# Side-chain changes in a minibinder against a bacterial DUF2853 family protein

The starting design is a 76-residue minibinder that lays its third and fourth helices against a bacterial DUF2853 family protein.

Target sequence: MSKRDDLIAKYADDLKNKCGMTPDMDLLTKVTIGCGPSIYNDDASTVAGSQASELETVKNNFLMKKLGLADGPQLMDGINSVIETYGKSERSKYRAVVYYMLTKHFGKESTYG

Starting binder: SNYTKEDVFNIVKMLLEKHGLDTPENLERIEIMKEAIPDALQQDFLAKMYKKATPEKAIKILKEAVEWYEEEEAEQ

A model of the two together, with the target as the first chain:
Amino acid sequence: MSKRDDLIAKYADDLKNKCGMTPDMDLLTKVTIGCGPSIYNDDASTVAGSQASELETVKNNFLMKKLGLADGPQLMDGINSVIETYGKSERSKYRAVVYYMLTKHFGKESTYG
Amino acid sequence: SNYTKEDVFNIVKMLLEKHGLDTPENLERIEIMKEAIPDALQQDFLAKMYKKATPEKAIKILKEAVEWYEEEEAEQ
């Protein structure tokens, strides 16, 4: 079982147990692969929901560039909704989980084929 | 994105050159990583990670990236 498979299992667990979602394992796997080798890095694999610069990166580099969404207030509203669902007190939010939830929130599953 | 594949290559290559760590093996790893990056999202993540890295951390990131992309290719 690869290091990536172990992380995907942890992500599925967070979706189920912290976010109240039944994970679509095919989508979660594709979203995780799309994050790239940064998920092997402890600092780069998480999103600090309290840091505005982190959330701006999610908006610009993921929602706009990767998912192809037009800029507008709905992007930050969606990010804030996902952060709230994951739990404001959760200090370490996995980037792949946040990106999976945003993909579903904006209906952009087709990005991943 | 402000970063290209060539930007990622140059950032890590220059960091390693500055510290005498641009061995043939490491240069080959940089080429493998650069050729494998699929999109601007991963270009941006890697570039930002390398810009903050010490030489030792950069080599660790580079080895992990090669492992990642080789594992991805094997699963196709």
């Amino acid at each position: 079982m690869s290091k990536r498979d172990d992380l995907i299992a942890k992500y599925a667990d967070d979706l189920k147990n912290k976010c109240g979602m039944t994970p679509d394992m095919d989508l979660l796997t594709k979203v995780t692969i799309g994050c790239g080798p940064s998920i092997y890095n402890d600092d780069a694999s998480t999103v600090a929901g309290s840091q505005a610069s982190e959330l701006e990166t999610v908006k610009n580099n993921f929602l706009m560039k990767k998912l192809g969404l037009a800029d507008g207030p709905q992007l930050m509203d969606g990010i804030n909704s996902v952060i709230e669902t994951y739990g404001k007190s959760e200090r370490s939010k996995y980037r792949a989980v946040v990106y999976y939830m945003l993909t579903k929130h904006f209906g952009k599953e087709s990005t991943y084929g | 994105s402000n970063y290209t594949k060539e930007d990622v290559f140059n950032i890590v290559k220059m960091l390693l050159e500055k510290h005498g760590l641009d061995t043939p093996e490491n240069l080959e790893r940089i080429e493998i990583m650069k050729e494998a990056i699929p999109d601007a999202l991963q270009q941006d993540f890697l570039a930002k990670m390398y810009k903050k890295a010490t030489p030792e951390k950069a080599i660790k990131i580079l080895k992990e990236a090669v492992e990642w992309y080789e594992e991805e290719e094997a699963e196709q």

Both helices meet the target's stretch from Ile33 to Tyr40. Helix 3 also reaches target Asn61, Arg95 and Tyr99, while helix 4 extends to target Arg4. Every structure and binding effect here is computed, not measured. Each mutant is made from the parent sequence, the best binder up to that point.

## Alanine in place of Asp39

Asp39, in a binder loop, forms a salt bridge with target Lys66. Predicted affinity with alanine turns out far lower. The mutant cannot be placed reliably, but losing the charge pair is the likely cause.

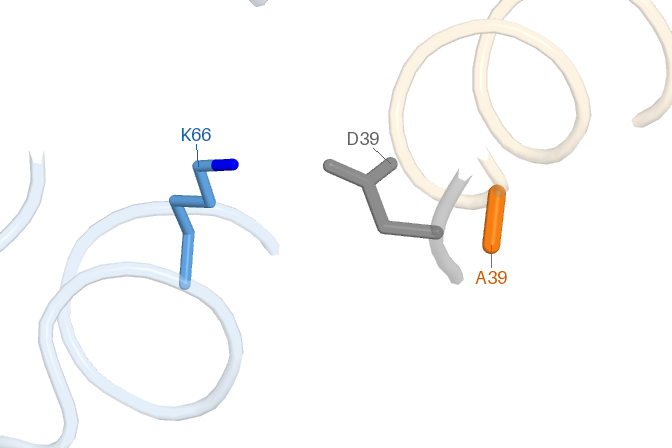
Alanine (orange) in place of Asp39 (gray), overlaid on the parent's pose, with target Lys66 in blue. In every panel, a dashed line is a polar contact in that particular model; the text goes by what most predictions agree on, which may be fewer bonds.

## Tyrosine in place of Ser1

The binder's N-terminal Ser1 only grazes target Lys65. Of the parent and the tyrosine mutant, the parent is the better predicted binder. No dependable pose emerges, and so faint a contact does not explain the loss.

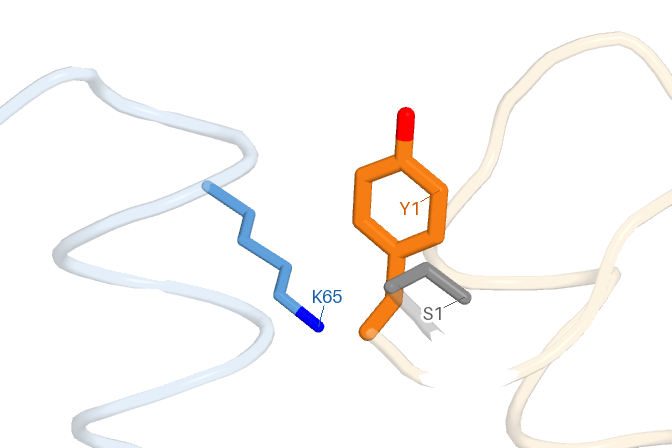
Tyrosine in place of Ser1, overlaid on the parent's pose, with target Lys65.

## Leucine in place of Phe45

Phe45, on helix 3, rests against target Ser38, Arg95 and Tyr99. The leucine mutant shows far better predicted binding and becomes the parent sequence. Leucine keeps Ser38 and Arg95 while giving up Tyr99, so a compact aliphatic group probably fits here more comfortably than a ring.

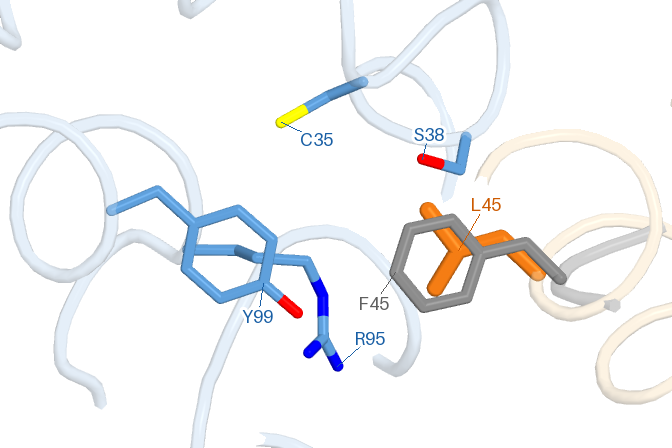
Leucine in place of Phe45, with target Cys35, Ser38, Arg95 and Tyr99.

## Threonine in place of Lys57

Lys57, on helix 4, brushes target Asn41. With threonine, modelled binding stays about where it was, and the parent is kept. Threonine makes no lasting contact, suggesting a peripheral position.

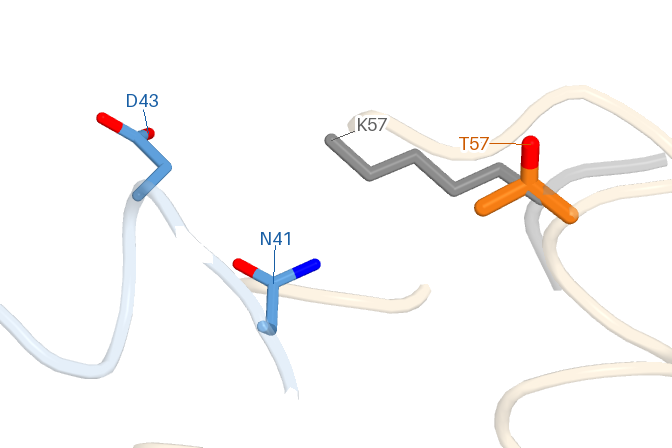
Threonine in place of Lys57, with target Asn41 and Asp43.

## Leucine in place of Glu72

In the parent, Glu72 on helix 4 just reaches target Ile33. Leucine is computed to be favorable and is carried forward. It settles against Ile33, plausibly covering that hydrophobic side chain better than a carboxylate can.

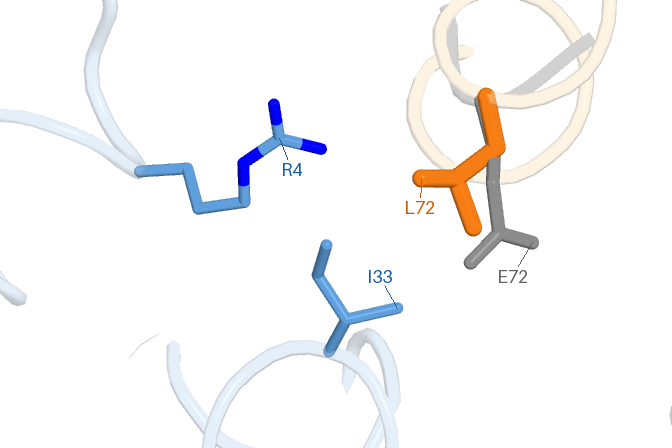
Leucine in place of Glu72, with target Arg4 and Ile33.

## Arginine in place of Leu41

Leu41, on helix 3, lies against target Asn61 and Tyr99. The arginine mutant's predicted affinity drops sharply. Its pose is uncertain, but a long, positive side chain probably suits this partly aromatic site poorly, especially near target Lys66.

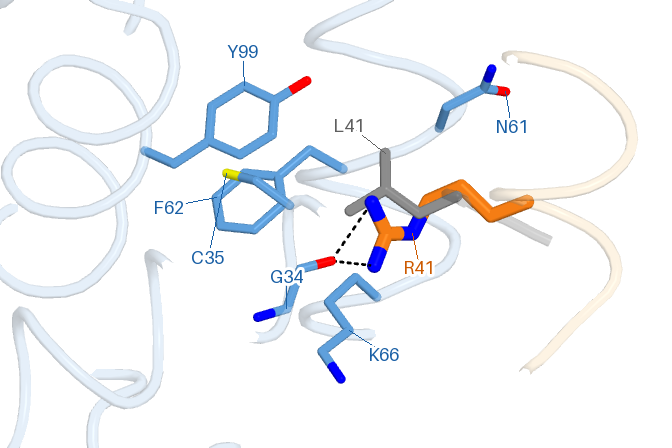
Arginine in place of Leu41, with target Asn61, Phe62, Lys66 and Tyr99.

## Asparagine in place of Met49, glutamine in place of Glu71

Met49, on helix 3, covers target Ser38, Asn41 and Ala44, while Glu71, on helix 4, skims target Ser2. Computed affinity after both changes comes out much lower. The mutant finds no convincing placement. I suspect the loss of methionine's packing, though neither change is tested alone.

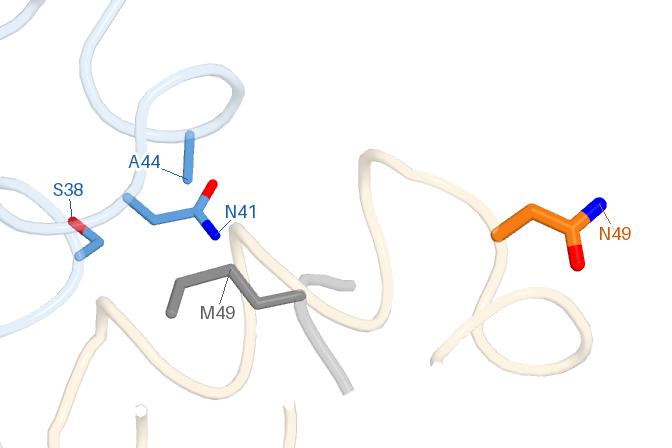
Asparagine in place of Met49, overlaid on the parent's pose, with target Ser38, Asn41 and Ala44.

## Glutamine in place of Glu64, phenylalanine in place of Trp68

On helix 4, Glu64 pairs with target Lys3 and leans on target Tyr40. Binder Trp68 spans target Arg4, Ile33, Gly36, Pro37, Ile39 and Tyr40. Between parent and mutant, the better predicted binder is the mutant, so both changes are kept.

Gln64 retains Tyr40 without the salt bridge, and Phe68 retains all of tryptophan's partners except Arg4. On helix 3, Leu45 gains target Cys35 and Leu46 gains target Pro37. The smaller ring may let the binder seat more closely, but the credit belongs to the pair.

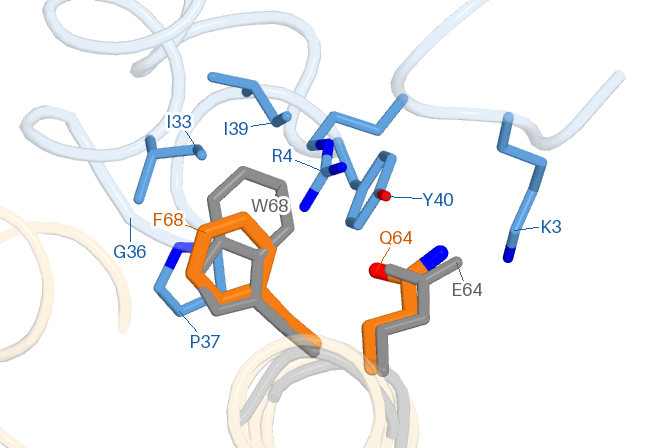
Glutamine in place of Glu64 and phenylalanine in place of Trp68, with target Lys3, Arg4, Ile33, Pro37 and Tyr40.

## Tyrosine in place of Leu45, alanine in place of Glu75

Leu45 now contacts target Cys35, Ser38 and Arg95, and Glu75, at the end of helix 4, forms a salt bridge with target Arg4. This mutant shows much poorer modelled binding. Tyr45 keeps only Ser38, the bridge disappears, and binder Leu41 loses target Phe62 and Tyr99. Crowding by the ring, the lost charge pair, or both could be responsible.

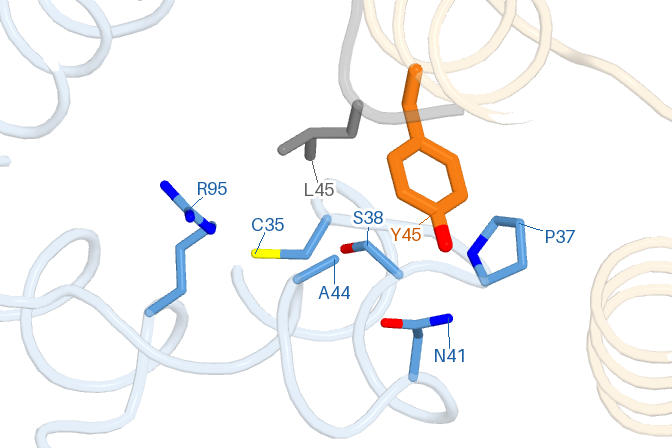
Tyrosine in place of Leu45, with target Cys35, Ser38 and Arg95.

## Histidine in place of Asp44

Asp44, on helix 3, hydrogen-bonds to target Asn61. With histidine, predicted binding holds roughly steady, and aspartate stays. The ring lies against target Thr57 and Asn61, perhaps making up for the lost bond.

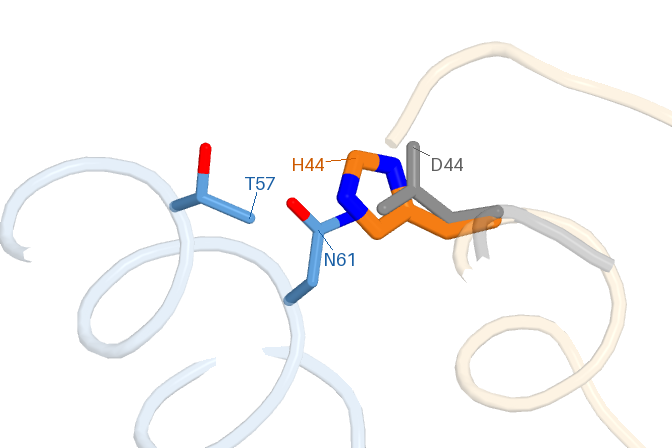
Histidine in place of Asp44, with target Thr57 and Asn61.

## Tyrosine in place of Leu41

In this parent, Leu41 nestles among target Asn61, Phe62 and Tyr99. Tyrosine is predicted to be strongly unfavorable. It keeps those neighbors and adds target Cys35 and Lys66, and hydrogen bonds appear elsewhere, but binder Leu45 loses target Arg95. The extra bulk may shift helix 3 at a cost the new contacts cannot repay.

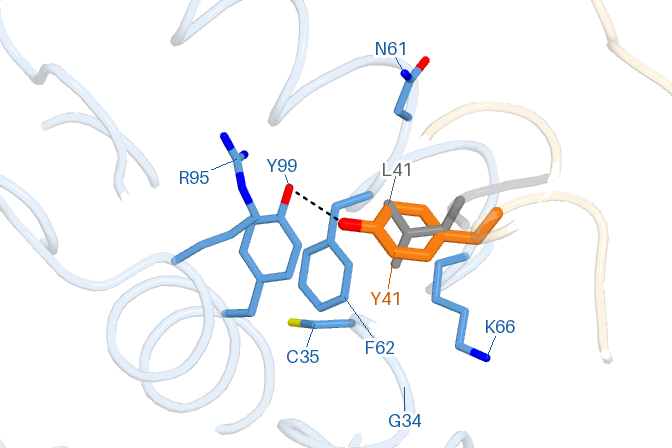
Tyrosine in place of Leu41, with target Cys35, Asn61, Phe62, Lys66 and Tyr99.

## Glutamine in place of Asn2

Asn2, in the binder's opening loop, hydrogen-bonds to target Lys65. The glutamine mutant's expected affinity decreases. Glutamine holds no persistent contact, presumably because its extra methylene puts the amide out of position.

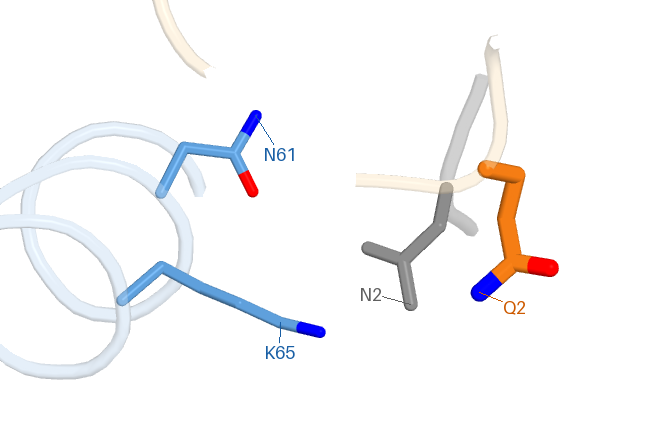
Glutamine in place of Asn2, with target Asn61 and Lys65.

## Serine in place of Gln42

Gln42, on helix 3, hydrogen-bonds to the backbone of target Ile33 and Gly34 and lies along target Gly34, Cys35 and Gly36. Predicted affinity with serine proves far lower. Only glancing contacts remain there, and binder Leu41 loses target Asn61 and Tyr99. Serine is polar too, but apparently too short to make the backbone bonds.

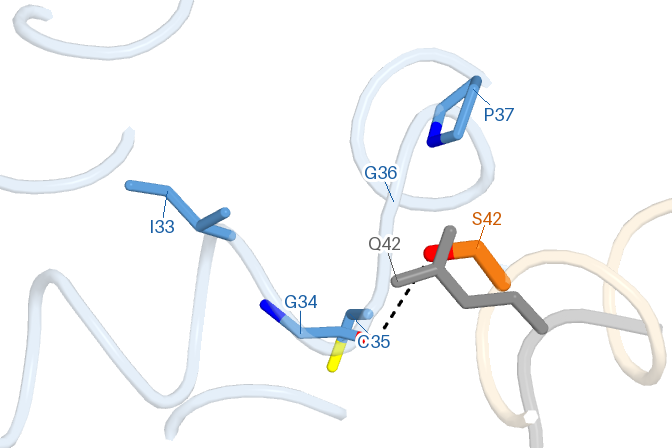
Serine in place of Gln42, with target Ile33 through Pro37.

## Methionine in place of Ala65

Ala65, on helix 4, sits against target Pro37. Of the alanine and methionine versions, the parent is by far the better modelled binder. Methionine still meets Pro37, so the contacts give no explanation, though space may simply be tight.

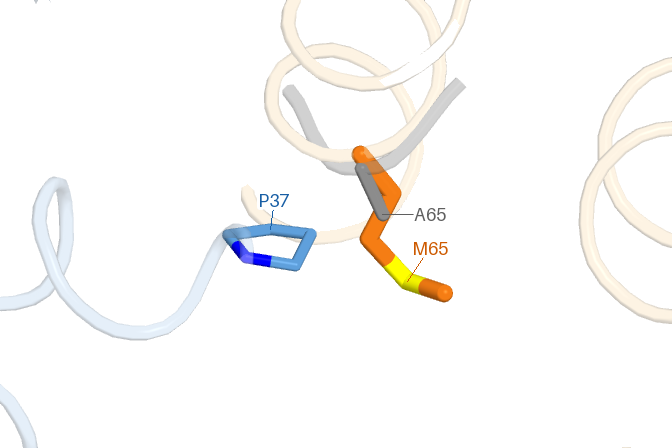
Methionine in place of Ala65, with target Pro37.

## Tyrosine in place of Gln42, glutamine in place of Leu45

Gln42 bonds to the target backbone at Ile33 and Gly34, while Leu45 meets target Cys35, Ser38 and Arg95. The double mutant shows far weaker predicted binding. Tyr42 touches target Cys35 and Pro37 without those bonds, and Gln45 hardly engages. Binder Leu46 and Met49 lose target Pro37 and Ser38, respectively. New hydrogen bonds to target Tyr40 seemingly cannot offset a loosened helix 3, and either change could be at fault.

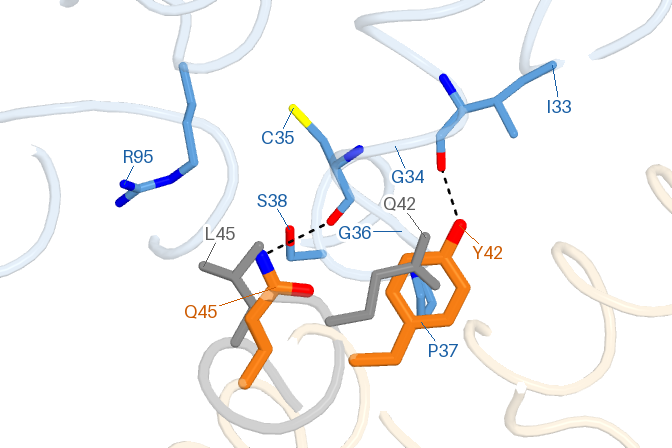
Tyrosine in place of Gln42 and glutamine in place of Leu45, with target Ile33 through Ser38 and Arg95.

## Alanine in place of Leu41, leucine in place of Glu67

Leu41 contacts target Asn61, Phe62 and Tyr99, and Glu67, on helix 4, forms a salt bridge with target Lys3. With both changes, computed binding gets worse. Ala41 scarcely reaches Asn61, Leu67 has no stable partner, and binder Leu45 loses target Cys35. Lost packing and the lost bridge may both contribute.

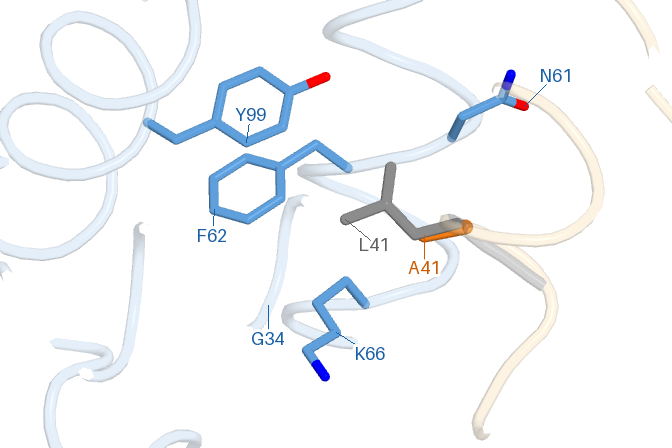
Alanine in place of Leu41, with target Asn61, Phe62 and Tyr99.

## The resulting design and what the target wants

The best design carries leucine in place of both Phe45 and Glu72, glutamine in place of Glu64 and phenylalanine in place of Trp68. Its interface is confidently modelled, and its predicted binding is far better than the starting design's.

Final binder: SNYTKEDVFNIVKMLLEKHGLDTPENLERIEIMKEAIPDALQQDLLAKMYKKATPEKAIKILKQAVEFYEELEAEQ

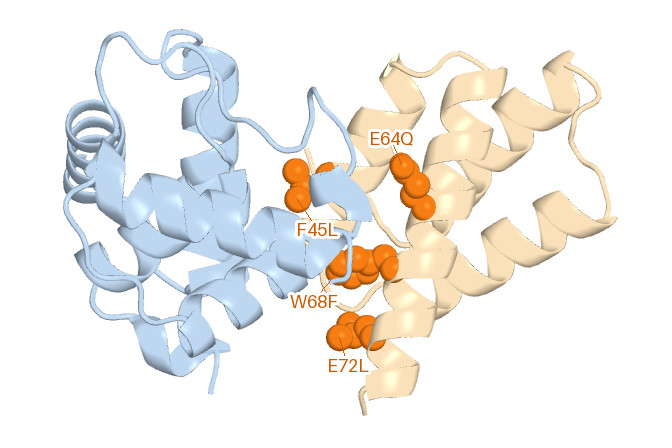
The final complex, with the target pale blue, the binder pale orange and side chains that differ from the start as orange spheres.

On binder helix 3, the predictions favor medium-sized aliphatic side chains, with leucine at 41 and 45, beside a glutamine at 42 that reaches the target backbone. Methionine at 49 is probably worth keeping. On helix 4, they favor a small residue at 65 against target Pro37, leucine at 72 against target Ile33, and the pairing of Gln64 with Phe68, whose ring covers the central patch.

Around this core, they favor binder Asp39 facing target Lys66 and binder Asn2 facing target Lys65. Binder Glu67 and Glu75 may help through target Lys3 and Arg4, though neither is changed alone. The predictions argue against positive charge or a bulky ring at binder position 41, an aromatic at 45, a short side chain at 42, bulk at 65, tyrosine at 1, and removing the acid at 39.